Interviewer: An arginine stands out on a strand near the target's N-terminus, with a tyrosine and a phenylalanine close by. The protein is xanthine dehydrogenase family protein subunit M from Streptomycetaceae, and the design is a helical minibinder of 91 residues.

The target sequence is: MRSFTYERATDPAQAVALLGHHPSARFLGGGTNLVDLMKLGVETPGHLVDIARLPLDRVEESADGGLLIGATVRNSDLAADPAVRTRFPVLSQALLAGASGQLRNSATTGGNLLQRTRCPYFQDITKPCNKRRPGSGCPAREGAHRDLAVLGHSESCVATHPSDMAVALAALGADVLLLGPDGERTVPLTGFHRLPGDAPEKDTVLLPGELVTGVRLPASAAGLPSAYRKARDRASYAFALASAAVVLDVRDGVVRDVRLAFGGLAHKPWRATTAEAALRGGPATAAAFGHAVETELAAARPLRDNGFKVPMARNLAVRLLTELADPDASALDHTDPRRGDR

The starting binder is: GMSKFEKTKEKAKKFFKKNKNEENLKTVEKADSFFELQIAALMMMGHLIDNAKKYKKEKDKEEDKKKIIKVYKLVDPKEEAEFLEKKLLKH

How do the two meet?

Designer: All structures and outcomes here are model predictions, so experiments could show different effects on binding. That arginine is target Arg8, which joins target Arg53 in salt bridges to binder Glu36 on helix 3. The same helix lays hydrophobic side chains against target Phe4, Tyr6, Leu28 and Val35, while binder helix 5 meets target Lys39.

Interviewer: What does Phe35→Val + Leu42→Arg do in the binder's helix 3?

Designer: It ranks far worse than the start, which remains the current lead. Binder Phe35 originally rests against target Leu28, Gly31 and Val35, and binder Leu42 against target Phe4, Val35 and Lys39. The variant cannot be placed reliably on the target. Losing a ring and bringing a positive charge near Lys39 could both hurt, but their effects are not separated.

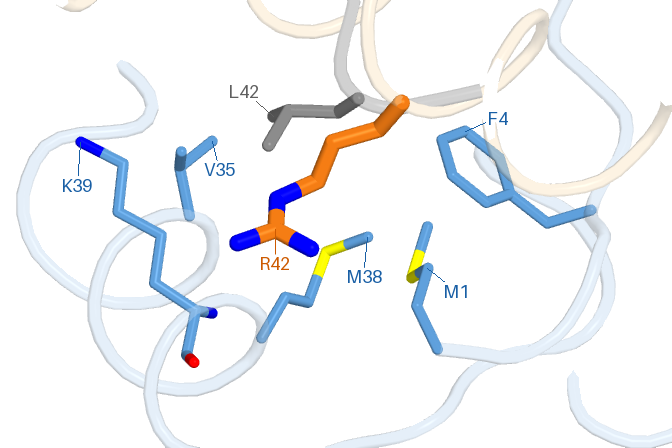
Binder Leu42→Arg is shown with the old side chain in gray, the new one in orange, and target Met1, Phe4, Val35, Met38 and Lys39 in blue. These views use one predicted model apiece and draw its polar contacts as dashes; the text counts only contacts that most of the models share.

Interviewer: And Asp76→Tyr, in a binder loop?

Designer: Predicted affinity rises, and this becomes the current lead. The aspartate has no lasting target contact, whereas the tyrosine grazes target Lys39. Elsewhere, binder Gly46 gains a backbone-to-backbone hydrogen bond with target Ser3, while binder Ile39 and Leu42 lose touch with target Leu28 and Val35, respectively. A small shift in seating may matter more than the tyrosine's own contact.

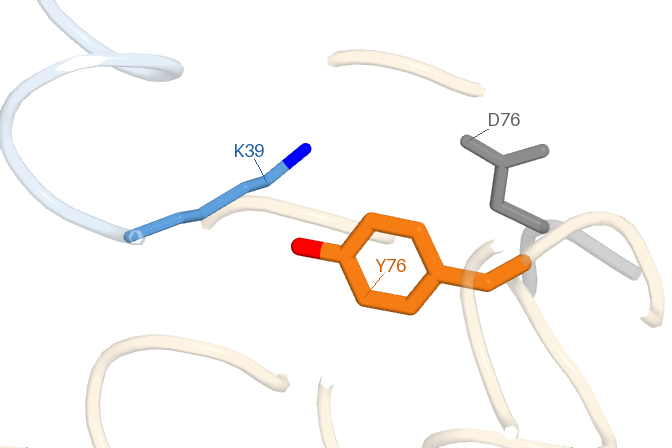
Binder Asp76→Tyr appears beside target Lys39.

Interviewer: How does Glu36→Asp in helix 3 compare?

Designer: It underperforms the current lead in silico and is dropped. Either side chain forms salt bridges with target Arg8 and Arg53 and lies near the like-charged target Asp50. Aspartate is one carbon shorter and may pair with poorer geometry, though the contacts themselves do not explain the loss.

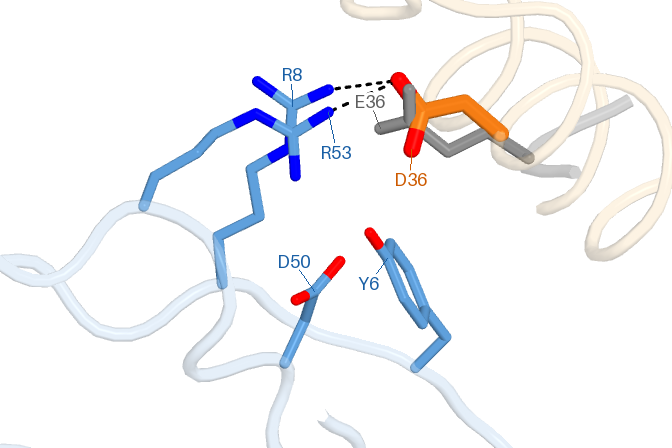
Binder Glu36→Asp is shown among target Tyr6, Arg8, Asp50 and Arg53.

Interviewer: What about Thr27→Ser in helix 2?

Designer: Predicted affinity falls sharply, so threonine stays. Binder Thr27 leans against target Tyr6, and serine keeps no consistent contact. Binder Phe35 also loses target Val35, and gains elsewhere, including a salt bridge from binder Asp32 to target Arg8, do not compensate. Threonine's extra methyl group probably helps it fit against the tyrosine.

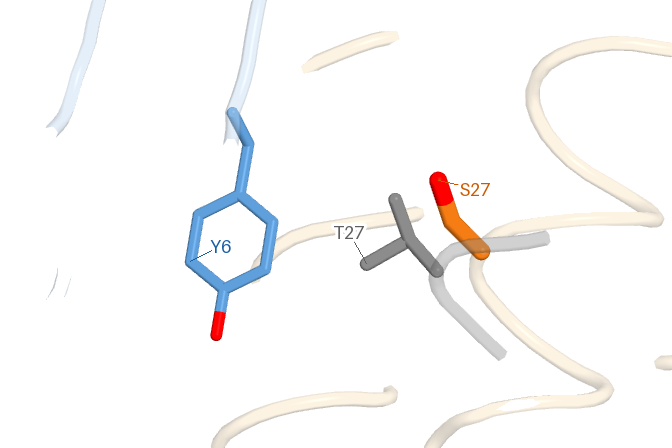
Binder Thr27→Ser is drawn next to target Tyr6.

Interviewer: What happens with Lys54→Asn in helix 3?

Designer: It ranks about the same and is not adopted. Neither residue makes sustained contact with the target, so this charge seems to matter little to the interface.

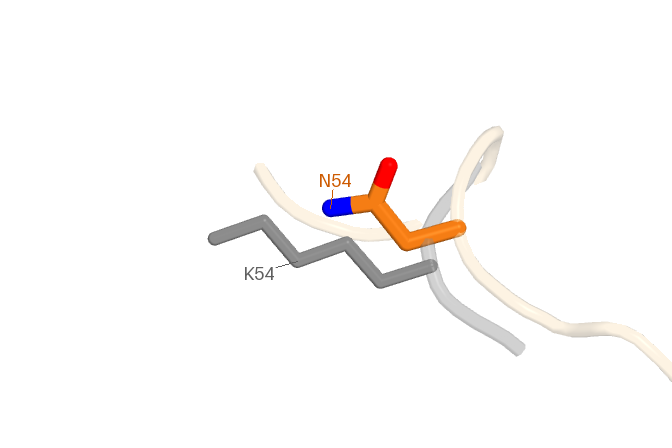
Binder Lys54→Asn is shown with no target residue near enough to draw.

Interviewer: And Met45→Leu + Asp50→Tyr, on that same helix?

Designer: The pair is computed to be strongly unfavorable, and the current lead stands. Binder position 45 touches target Met1 before and after, and binder position 50 stays against target Arg2 and Ser3. These unchanged partners leave the result unexplained. An acid may suit the neighborhood of Arg2 better than a bulky ring, but either mutation could be responsible.

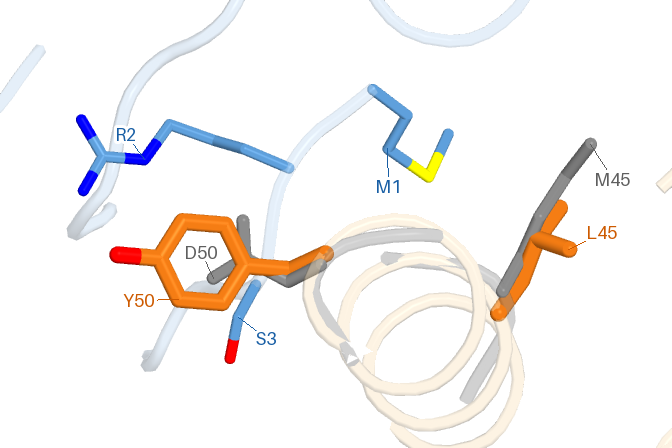
Binder Met45→Leu + Asp50→Tyr appears with target Met1, Arg2 and Ser3.

Interviewer: How does the loop mutation Asp32→Leu fare?

Designer: It ranks far worse and is discarded. In the current lead, binder Asp32 forms a salt bridge with target Arg53. With leucine, the prediction settles on no dependable arrangement of the complex. Leucine cannot pair with arginine, which suggests that this charge helps anchor the binder.

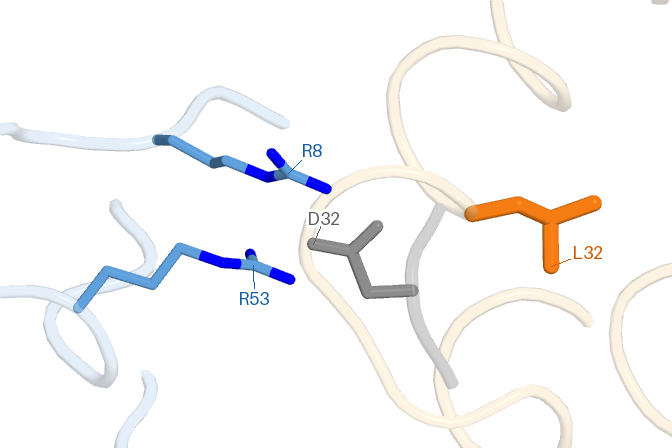
Binder Asp32→Leu is shown near target Arg8 and Arg53, with the variant laid onto the earlier design's pose.

Interviewer: What does Lys30→Gln do in helix 2?

Designer: Predicted affinity is essentially unchanged, and lysine stays. Both residues make a backbone hydrogen bond with target Arg8, and glutamine also nestles against that arginine. A bond through the backbone can survive a side-chain swap, which may explain the tolerance.

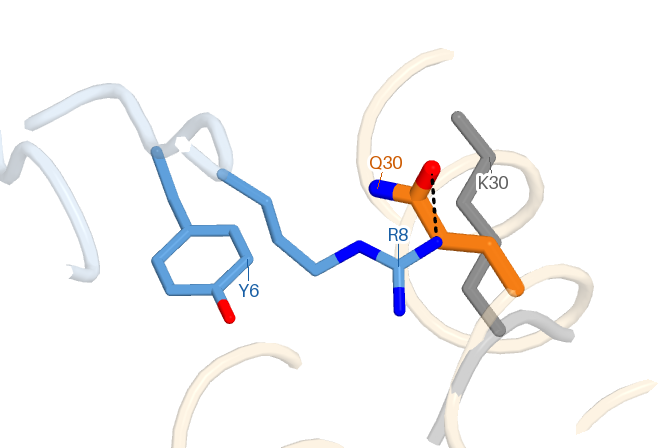
Binder Lys30→Gln is drawn with target Tyr6 and Arg8.

Interviewer: What about Thr8→Ser + Lys11→Leu in the binder's helix 1?

Designer: This variant outperforms the current lead in silico by a wide margin and replaces it, carrying Tyr76 along. Neither position has a steady hold on the target, before or after. Yet binder helix 2 gains contacts: Glu23 meets target Thr5, while Asn24 and Thr27 form hydrogen bonds to the backbones of target Phe4 and Tyr6, respectively. Binder Glu36 is no longer close to target Asp50, and binder Phe35 and Ile49 lose target Val35 and Met1. The mutations may act indirectly, adjusting how helix 2 lies along the target strand, and neither can be credited alone.

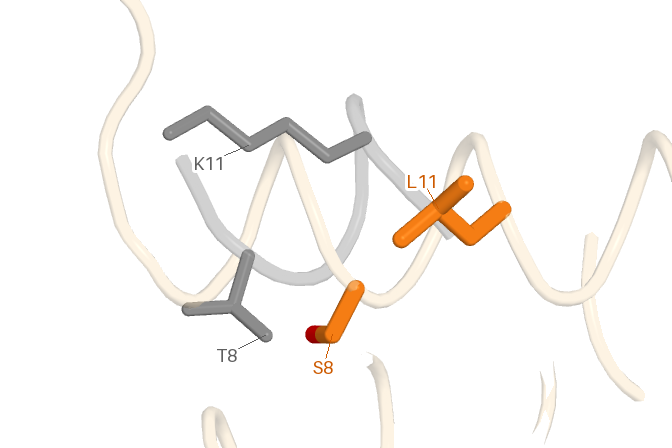
Binder Thr8→Ser + Lys11→Leu is shown with the old binder laid onto the new pose and no target residue within drawing range.

Interviewer: How does Thr27→His + Tyr76→Trp compare?

Designer: It ranks worse, so neither is kept. Binder His27 still touches target Tyr6 but lacks threonine's hydrogen bond to its backbone. Binder Trp76 lies against target Val35 and Lys39, more contact than tyrosine makes, while binder Glu36 loses its packing with target Tyr6 and Arg8. The missing hydrogen bond is a plausible cause, although the tryptophan could contribute.

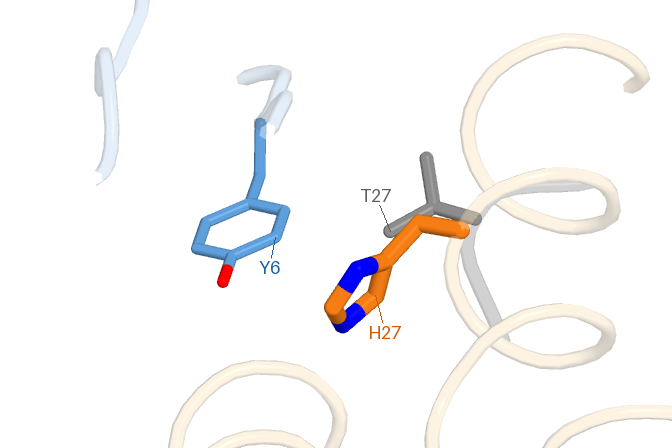
Binder Thr27→His appears beside target Tyr6.

Interviewer: And Phe35→Ser + Leu42→Phe in helix 3?

Designer: Predicted affinity falls steeply, and the current lead holds. Binder Phe35 contacts target Leu28, whereas serine finds no regular partner. Binder Phe42 keeps leucine's contacts with target Met1, Phe4 and Lys39 and adds Val35. Both variants that remove the ring at binder position 35 fare badly, hinting that it matters, but both also change position 42.

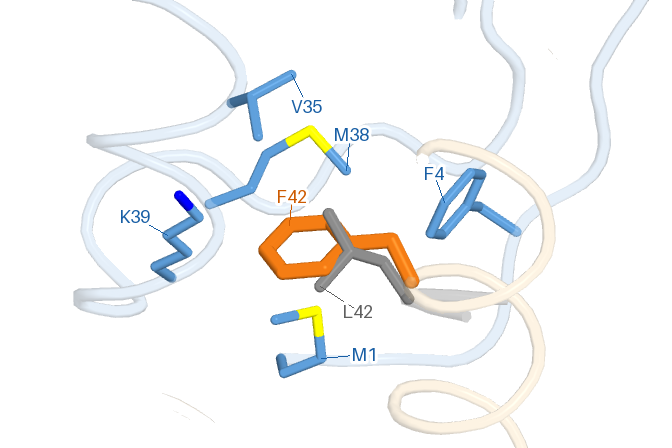
Binder Leu42→Phe is shown among target Met1, Phe4, Val35, Met38 and Lys39.

Interviewer: What comes of His47→Tyr + Phe83→Glu, in helices 3 and 5?

Designer: The pair is computed to be roughly neutral and is not carried forward. Binder position 47 only brushes target Ser3 with either ring. Binder Phe83 has a faint contact with target Lys39 that glutamate lacks. Both positions look peripheral, and a new hydrogen bond from binder Asp50 to target Ser3 brings no evident net benefit.

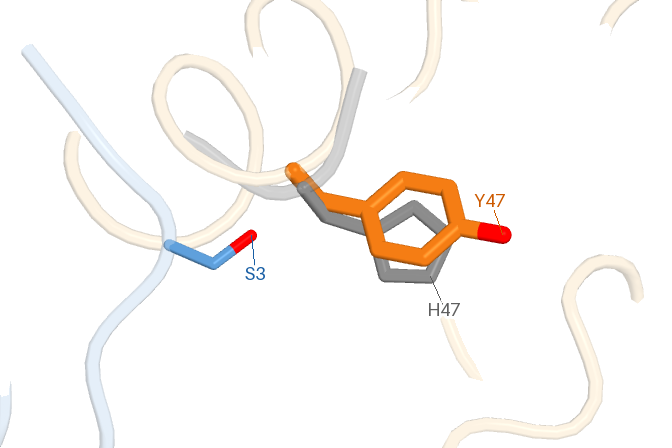
Binder His47→Tyr is drawn near target Ser3.

Interviewer: And Gly46→Tyr + Leu84→Tyr, in those same helices?

Designer: That variant underperforms in silico and is set aside. Binder Gly46 has a backbone-to-backbone hydrogen bond with target Ser3. Tyrosine trades it for contacts with target Met1, Arg2, Phe4 and Met38, plus a hydrogen bond to the Met38 backbone. Binder position 84 meets target Lys39 either way. Glycine may allow a close approach worth more than the added contacts, though its effect is not isolated.

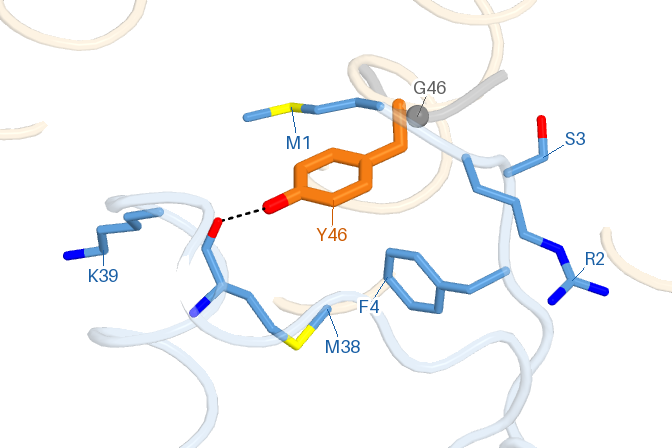
Binder Gly46→Tyr appears with target Met1, Arg2, Ser3, Phe4, Met38 and Lys39.

Interviewer: What does Asn24→Ser do in helix 2?

Designer: It is computed to be unfavorable, so asparagine stays. Binder Asn24 forms a hydrogen bond to the backbone of target Phe4, while serine makes no persistent contact, probably because it is too short. Binder Glu36 also loses its packing against target Arg8.

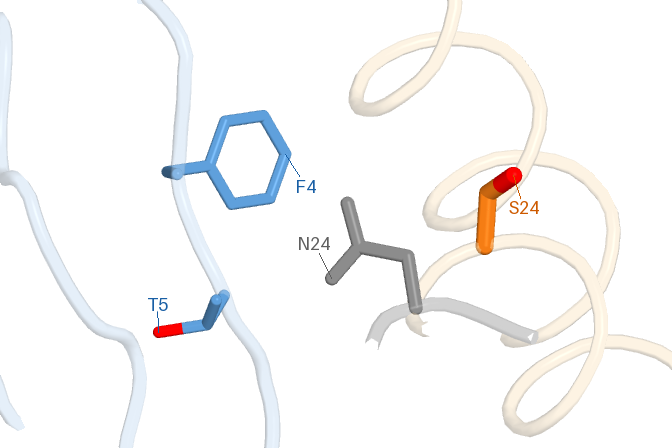
Binder Asn24→Ser is shown beside target Phe4 and Thr5.

Interviewer: Which design comes out best overall?

Designer: The one carrying Thr8→Ser + Lys11→Leu + Asp76→Tyr. It ranks far better than the start, and its interface is predicted with confidence.

Its sequence is: GMSKFEKSKELAKKFFKKNKNEENLKTVEKADSFFELQIAALMMMGHLIDNAKKYKKEKDKEEDKKKIIKVYKLVYPKEEAEFLEKKLLKH

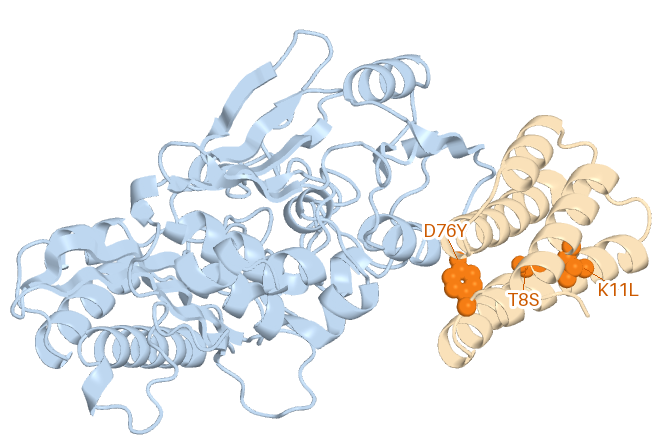
The whole final complex shows the target in pale blue and the binder in pale orange, with the side chains from Thr8→Ser + Lys11→Leu + Asp76→Tyr as orange spheres.

Interviewer: So what does this target want from a binder?

Designer: The predictions favor acids facing target Arg8 and Arg53, with aspartate at binder position 32 and the longer glutamate at 36. Along the target's N-terminal stretch, they favor hydrogen bonds to its backbone: binder Asn24 to Phe4, Thr27 to Tyr6, and Gly46 and Asp50 to Ser3. Hydrophobic binder residues Phe35, Ile39, Leu42 and Met43 cover the patch around target Phe4, Tyr6 and Leu28, while binder Glu80 and Leu84 give target Lys39 a salt bridge and a nonpolar neighbor. Binder Tyr76 and the Ser8 and Leu11 pair are favored too, apparently through how the binder sits.

The predictions argue against shortening binder residues 24, 27 or 36, or making 32 hydrophobic. Less certainly, since the evidence comes from paired mutations, they discourage removing the ring at 35 or adding bulk at 42, 46 or 50. Extra contacts alone do not assure higher predicted affinity, and the favored design is one that keeps its charge pairs and its hydrogen bonds to the target backbone.